Nanobody design against a C-type lysozyme inhibitor domain-containing protein from Fulvimarina

Target sequence: MRIATEMKTIGGLAALLTLVLSGSAAAQTAEEITIQVTGPVDRQEITYACQDDQMETPARITVDYINLPNGNLAIVPVAGRPTVFALTLANSGSKYVSKSLVWWTRGNRGDLYDELRGGVEEAYVCRVVKD

Starting nanobody, numbered sequentially along the chain: QVQLQESGGGLVQAGGSLRLSCAASGRTISDYNMGWFRQAPGKEREFVATINAFIGGTYYTDSVKGRFTISRDNAKNTVYLQMNSLKPDDTAVYYCAANPNSSPRARSPEDYDYWGQGTQVTVSS

Here is the predicted structure of the unmutated complex.
């Protein structure tokens, strides 16, 4: 943080401060981003029961599908956090990616895996749950 | 860069219960596979329970299934091991461990990079 420089160069500020304001990551709040689109928007939530062959109890996740005129997103809770996946090309079904993570749906089935950590052979197999 | 501190150990009679806590600092545990391991005197450190970072899948060694429950509280940055129906064979030092990788197969001590100092659990007959 620059204080009391007499230059009006970059961003303002003021003094002095002394200022260890930067401090608290805990002071960060949720941020909101708004994107204007032209055309129809569709949102759908689907809940899945996910497991591998060694889990005692399937885990439930709810995926929020957001279909925009120029893009398709799946918001998948990974590690307890909503994670944005974007649709990519696939020979079948709908394949969504976020860095090395893959969410690949076909009908009522989805596979959730990390291409860098075991790949599809260690995927969680998820199936739609109706309540 | 994550630091782990266990608590909640102690002396308990067979059939009793304890809840171990593992408080983490430095990083949020939601990005980590977290595990509990134990080591009795003269034995190798063994897997007890893990909870993975991916979708929260939980895994247990056979001797504790149905008696122990691992859970996490991301708001408190803490992992728990609820231990019920304790037996003398559960006597050990219990360690909390963390691995930043998301592999659902993180069940061996070699898979974990960060360890706590351990807390003693003693189950008397």
């Amino acid at each position: 943080m620059r204080i009391a420089t007499e230059m009006k160069t970059i961003g303002g500020l003021a003094a002095l401060l002394t200022l260890v304001l930067s401090g608290s990551a805990a002071a960060q709040t949720a941020e909101e981003i708004t994107i204007q689109v032209t055309g129809p928007v569709d949102r759908q939530e689907i809940t899945y029961a996910c497991q591998d062959d060694q889990m005692e109890t399937p885990a439930r996740i709810t995926v929020d599908y957001i279909n925009l005129p120029n893009g398709n997103l799946a918001i998948v809770p990974v590690a307890g956090r909503p994670t944005v996946f974007a649709l990519t090309l696939a020979n079948s079904g709908s394949k969504y990616v976020s860095k090395s993570l893959v969410w690949w749906t076909r009908g009522n089935r989805g596979d959730l895996y990390d291409e860098l950590r075991g790949g599809v052979e260690e995927a969680y197999v998820c199936r739609v749950v109706k309540d | 860069q994550v630091q782990l501190q266990e608590s909640g150990g102690g002396l308990v009679q067979a059939g009793g219960s304890l809840r171990l806590s593992c408080a983490a600092s430095g990083r949020t545990i939601s990005d980590y596979n977290m595990g509990w391991f134990r080591q009795a005197p003269g034995k190798e450190r063994e897997f007890v329970a893990t909870i993975n970072a991916f979708i929260g899948g939980t895994y247990y060694t056979d001797s504790v299934k149905g008696r122990f429950t691992i859970s996490r509280d991301n708001a408190k940055n803490t992992v728990y091991l609820q231990m019920n129906s304790l037996k003398p064979d559960d006597t050990a030092v219990y360690y909390c461990a963390a691995n930043p990788n998301s592999s659902p197969r993180a069940r061996s001590p070699e898979d974990y990079d960060y360890w706590g100092q351990g807390t003693q659990v003693t189950v008397s007959s």

All structures and binding outcomes here were predicted by computation, and none was measured.

1. The first step replaced D31→L in the nanobody's CDR1 and G57→S in CDR2. The variant ranked lower than its parent, the starting design, and had no reliable binding pose. D31 had formed a salt bridge with target R81, which leucine cannot make, while G57 had only grazed target M55. The lost charge pair was a plausible cause, though neither replacement was tested alone.

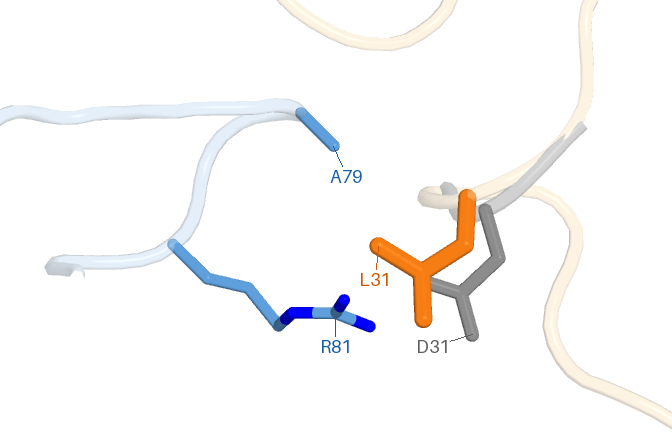
D31→L near target A79 and R81, with the variant overlaid on the parent's pose (old side chain gray, new one orange, target residues blue). In every panel, a dashed line is a polar contact in that particular model; some don't hold up in repeat predictions, and the text doesn't count them.

2. Y59→N in CDR2 with R107→N in CDR3 was predicted to be damaging. Y59 had hydrogen-bonded to target D52 and Y124 and lain against target D52, Q54 and M55; R107 had hydrogen-bonded to that same Q54. The variant could not be placed with confidence, perhaps because asparagine, although polar, was too short to bridge these distances.

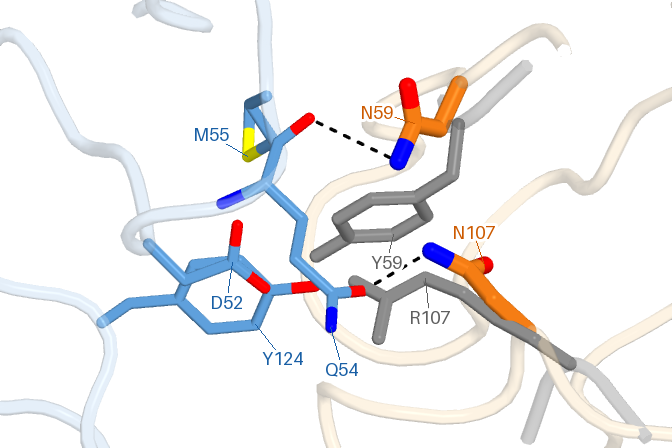
Y59→N and R107→N with target D52, Q54, M55 and Y124.

3. Predicted affinity fell with I55→L in CDR2 and N101→E in CDR3, and the pose became uncertain. I55 had nestled among target C50, A59, I61 and Y124, whereas N101 had merely brushed target R117. Leucine is as hydrophobic as isoleucine but branches differently, so any fault at position 55 probably lay in shape.

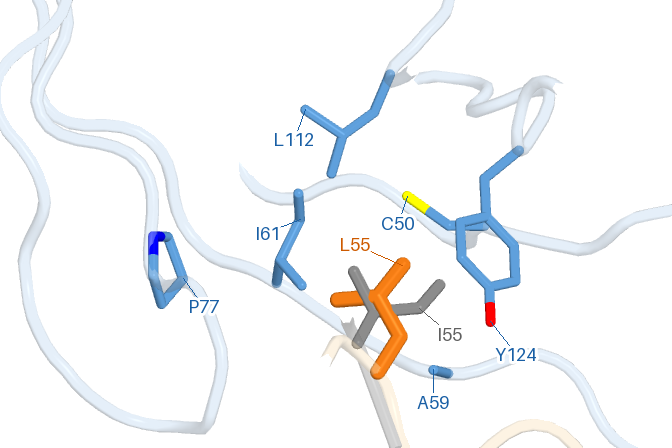
I55→L with target C50, A59, I61, P77, L112 and Y124.

4. S30→Q in CDR1 with R105→Y in CDR3 was predicted to be neutral, and the parent was kept. S30 had hydrogen-bonded to target R81; the longer glutamine bonded to the backbone of target A79 and rested against A79 and R81. Position 105 traded contact with target E122 for contact with target Q54. Both positions seemed able to exchange partners at little net cost.

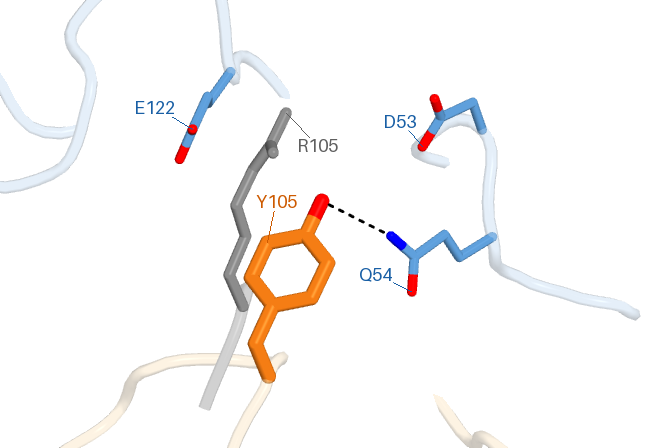
R105→Y with target D53, Q54 and E122.

5. The pair S30→E and I55→Y ranked lower and yielded no dependable pose. Glutamate might have been expected to suit target R81, the hydrogen-bond partner of S30. Suspicion therefore leaned toward the bulky tyrosine, which may not have fitted the hydrophobic site that I55 had filled.

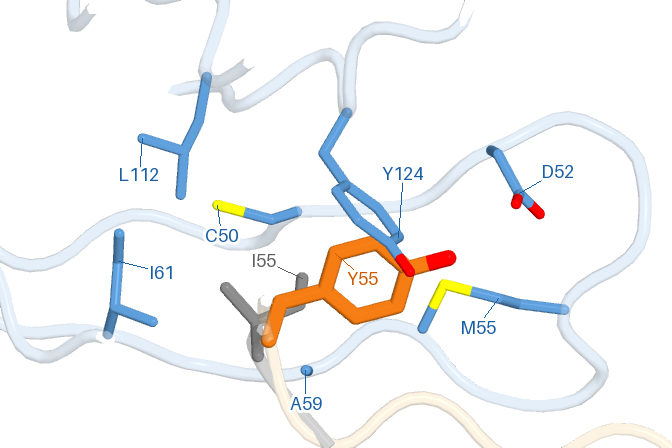
I55→Y overlaid on the parent's pose, with target C50, D52, M55, A59, I61, L112 and Y124.

6. S30→R with F54→L in CDR2 was predicted to be beneficial, and this variant became the parent. R30 gave up serine's hydrogen bond to target R81, bonded to the target A79 backbone and lay along both residues, despite sharing R81's positive charge. L54 kept phenylalanine's backbone bond to A79 and its hydrophobic contacts with target V78, L101, L112 and Y124, but no longer reached target Y113 or D114. An aromatic ring thus appeared dispensable, although the gain could have come from either replacement.

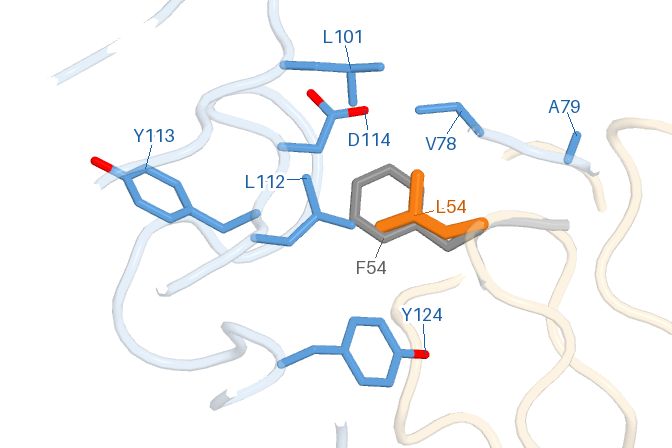
F54→L with target V78, A79, L101, L112, Y113, D114 and Y124.

7. With L54→F and I55→D, predicted affinity fell sharply and no convincing pose remained. Phenylalanine had already been accommodated at position 54 in the starting design, making aspartate the likelier cause. I55 had sat against target A59 and Y124, and burying a carboxylate on such a surface would cost it its water without supplying an opposite charge.

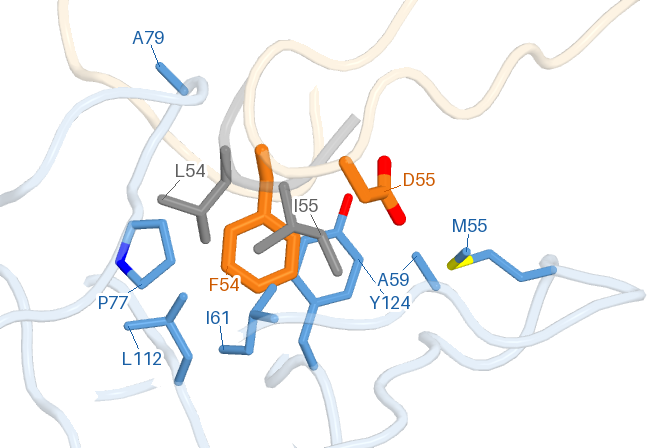
L54→F and I55→D with target M55, A59, I61, P77, A79, L112 and Y124.

8. T58→D in CDR2 and R107→L together ranked higher, and both were carried forward. T58 had only skimmed target M55 and E56. D58 made a backbone-to-backbone hydrogen bond with E56 and settled against target T57, bonding to its side chain and backbone. These gains may have outweighed the bond to target Q54 that L107 could not keep. Elsewhere, binder I55 gained contact with target M55, and binder R105 bonded to the target A123 backbone.

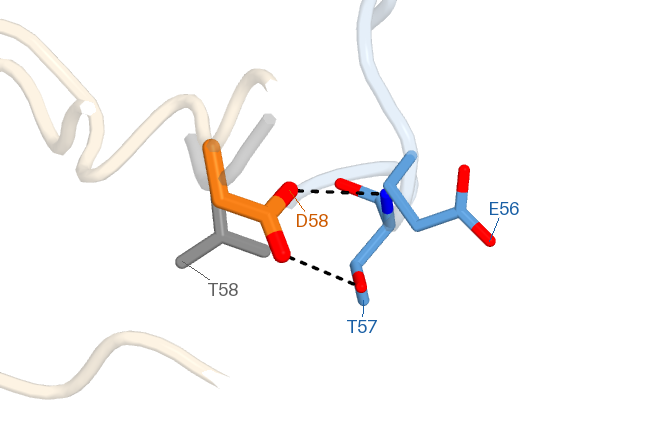
T58→D with target E56 and T57.

9. D58→S with S103→R in CDR3 was predicted to be strongly deleterious, leaving the pose unresolved. Serine may have been too short to reproduce the bonds from D58 to target T57. S103 had hydrogen-bonded to target E122, and although arginine would complement that charge, its bulk may have crowded the loop.

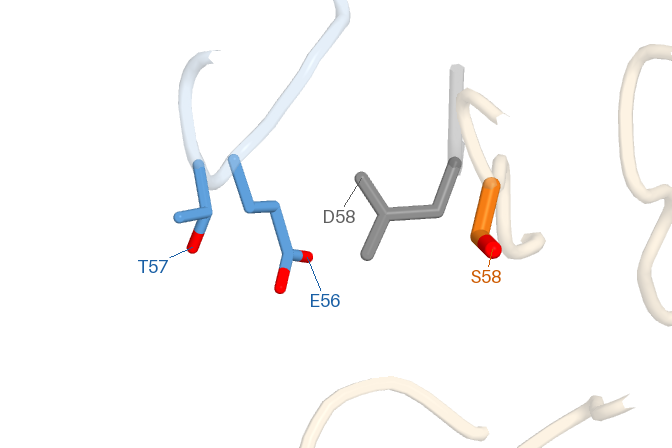
D58→S with target E56 and T57.

10. The variant carrying L54→V and Y59→R ranked far lower and had no trustworthy pose. Valine has less reach than leucine toward target V78, L112 and Y124. Arginine could in principle pair with target D52, but it lacks the ring that Y59 had laid against target Q54 and M55. Either loss could have unseated CDR2.

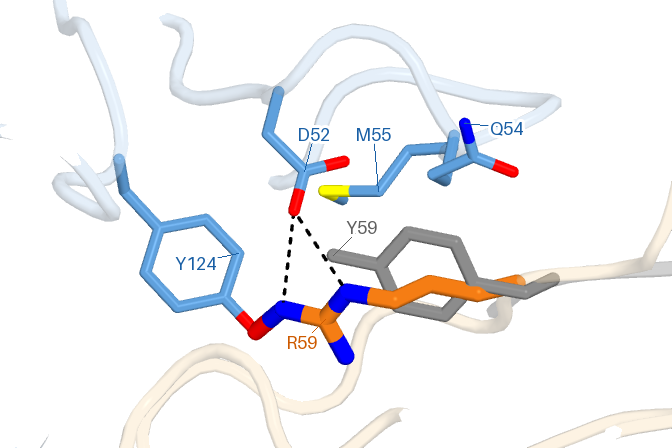
Y59→R with target D52, Q54, M55 and Y124.

11. Predicted affinity fell when R30→I and D58→R were combined with P104→R in CDR3. I30 still touched target R81 but lost the bond to target A79. R58 retained the backbone bond to target E56 and lost the contacts with target T57. R104 reached further than proline, meeting target Y124 and bonding to the backbone of target E122. However, binder S103 lost its bond to E122, and binder R105 its contacts with target D52 and A123, so the losses apparently dominated.

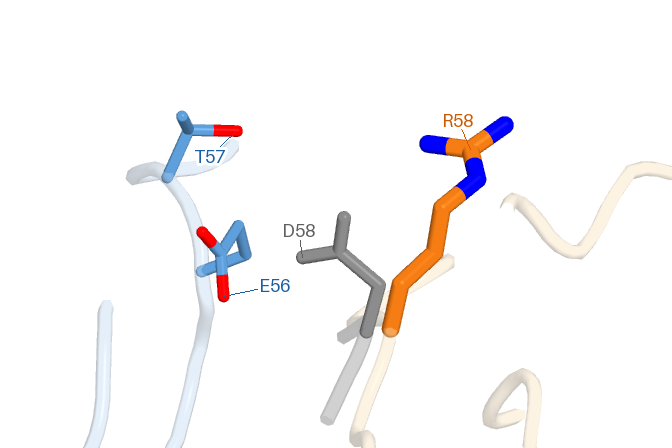
D58→R with target E56 and T57.

12. N99→D, N101→D and P104→R, all in CDR3, were together predicted to be advantageous and gave a new parent. D101 turned a glancing contact with target R117 into a salt bridge, and binder S103 moved from target E122 to touch R117 and hydrogen-bond to target D114. This was the most plausible source of the gain, since position 99 had no lasting target contact before or after, and R104 placed a like charge near R117. Meanwhile, binder A53 lost its backbone bond to target A79, and D58 sat less closely against target T57.

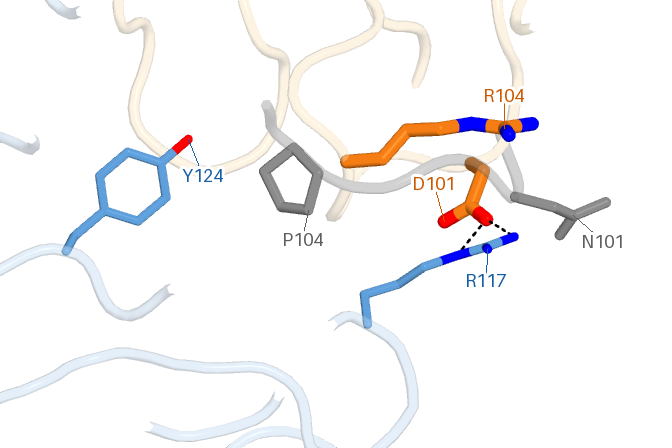
N101→D and P104→R with target R117 and Y124.

13. D58→R with S103→G ranked lower than the parent. As in step 11, R58 kept the backbone bond to target E56 but lost the bonds to target T57. Glycine, lacking serine's hydroxyl, gave up the bond to target D114 and scarcely met D114 or R117. A new contact between binder I55 and target I61 apparently did not compensate.

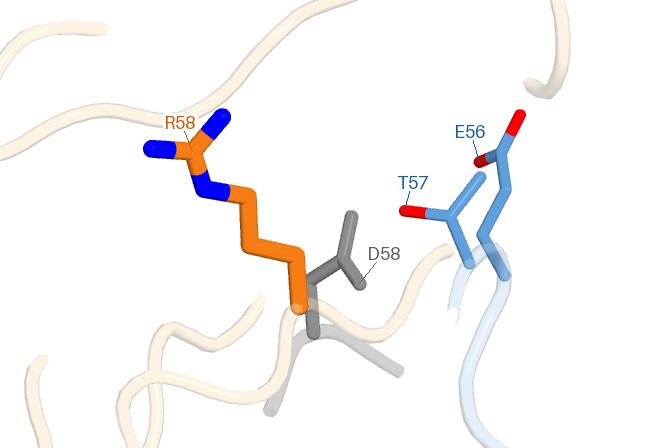
D58→R with target E56 and T57.

14. Y59→L and R104→D were jointly predicted to be highly damaging, and the model found no firm pose. Aspartate should have relieved the charge repulsion between R104 and target R117, so simple electrostatics did not explain the result. More probably, leucine could not replace the ring of Y59 or its hydrogen bonds to target D52 and Y124.

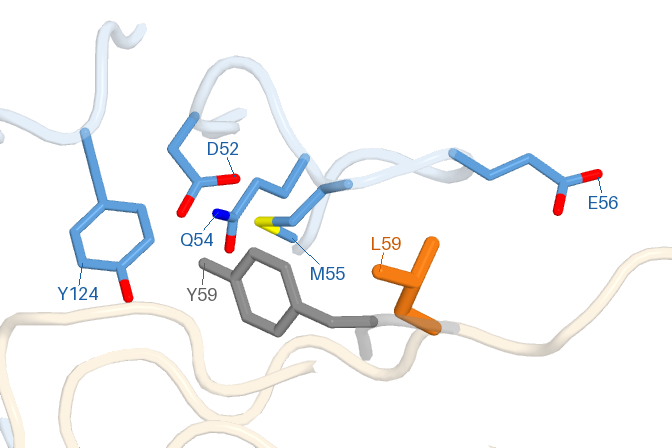
Y59→L with target D52, Q54, M55, E56 and Y124.

15. Predicted affinity rose with N52→S in CDR2 and S102→I in CDR3, and this variant became the parent. S52 lost asparagine's hydrogen bond to target Y124, while I102 made light contact with target V78 where serine had made no steady one. Binder I55 also gained contact with target I61. A better hydrophobic fit was possible, but these small changes did not clearly explain the gain.

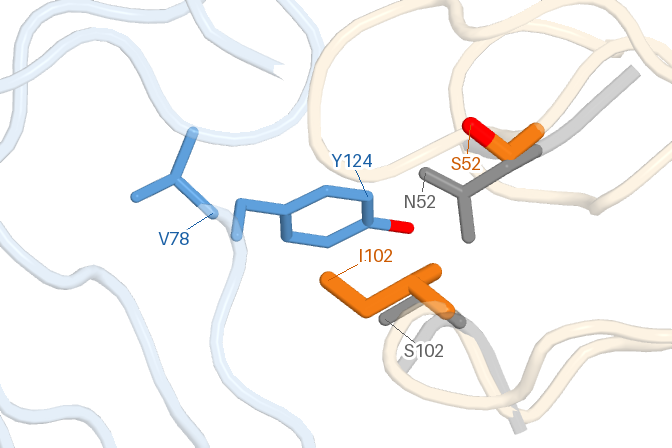
N52→S and S102→I with target V78 and Y124.

16. R30→K, Y59→F and R105→Y together ranked much lower, with no credible pose. Lysine preserved the charge of R30 beside target R81, but phenylalanine removed the hydroxyl available to bond with target D52 and Y124. R105→Y had been tolerated in step 4; by now, however, R105 formed a salt bridge with target D52, bonded to the target E122 backbone and leaned on Y124. Weakening both links to D52 may have been especially costly.

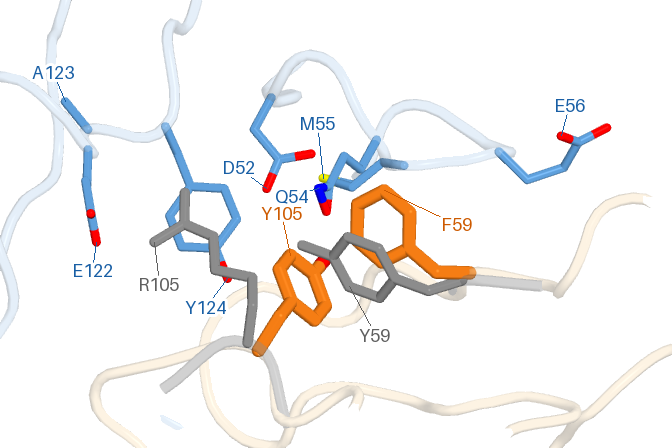
Y59→F and R105→Y overlaid on the parent's pose, with target D52, Q54, M55, E56, E122, A123 and Y124.

17. With G57→Y and D101→S, predicted affinity dropped steeply and the pose was again in doubt. Serine could not maintain the salt bridge from D101 to target R117. G57 had only grazed target M55, but tyrosine may have crowded that spot or strained a turn that favored glycine.

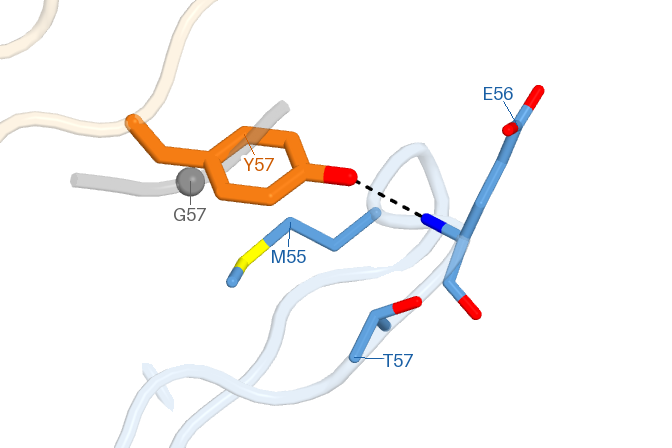
G57→Y with target M55, E56 and T57.

The best design came from step 15. It ranked far higher than the start, had a confidently predicted interface, and carried S30→R, N52→S, F54→L, T58→D, N99→D, N101→D, S102→I, P104→R and R107→L.

Final sequence: QVQLQESGGGLVQAGGSLRLSCAASGRTIRDYNMGWFRQAPGKEREFVATISALIGGDYYTDSVKGRFTISRDNAKNTVYLQMNSLKPDDTAVYYCAADPDISRRALSPEDYDYWGQGTQVTVSS

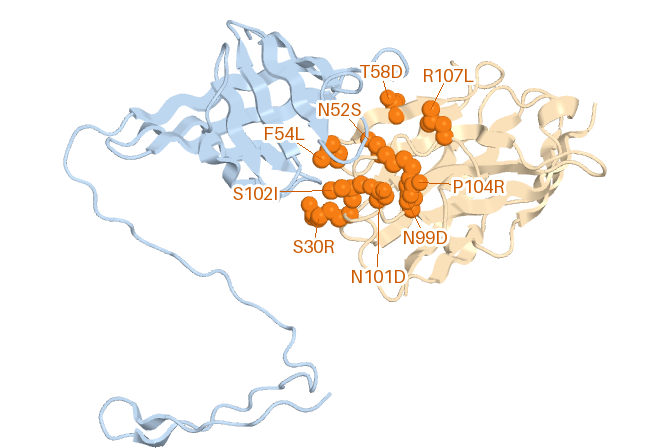
The whole final complex, with the target pale blue, the binder pale orange and side chains that differ from the start as orange spheres.

The predictions favored an interface centered on CDR2. Binder L54 and I55 supplied medium-sized hydrophobic side chains to target V78, L112, Y124, M55, A59 and I61, with a backbone bond from L54 to target A79. Binder D58 provided hydrogen bonds to target E56 and T57, and Y59 offered both a ring and a hydroxyl to the surface around target D52 and Y124.

Around this core, the predictions favored complementary charges: binder D31 for target R81, D101 for target R117, and R105 for target D52. A small hydroxyl at binder position 103 suited target D114, and a long polar side chain at position 30 suited target A79 and R81. The nearby like charges of binder R30 and R104 appeared tolerable.

The predictions argued against replacing binder I55, G57, D58 or Y59, shrinking L54 to valine, or removing the salt bridges. Because every step combined replacements, these preferences remained inferences about the individual positions.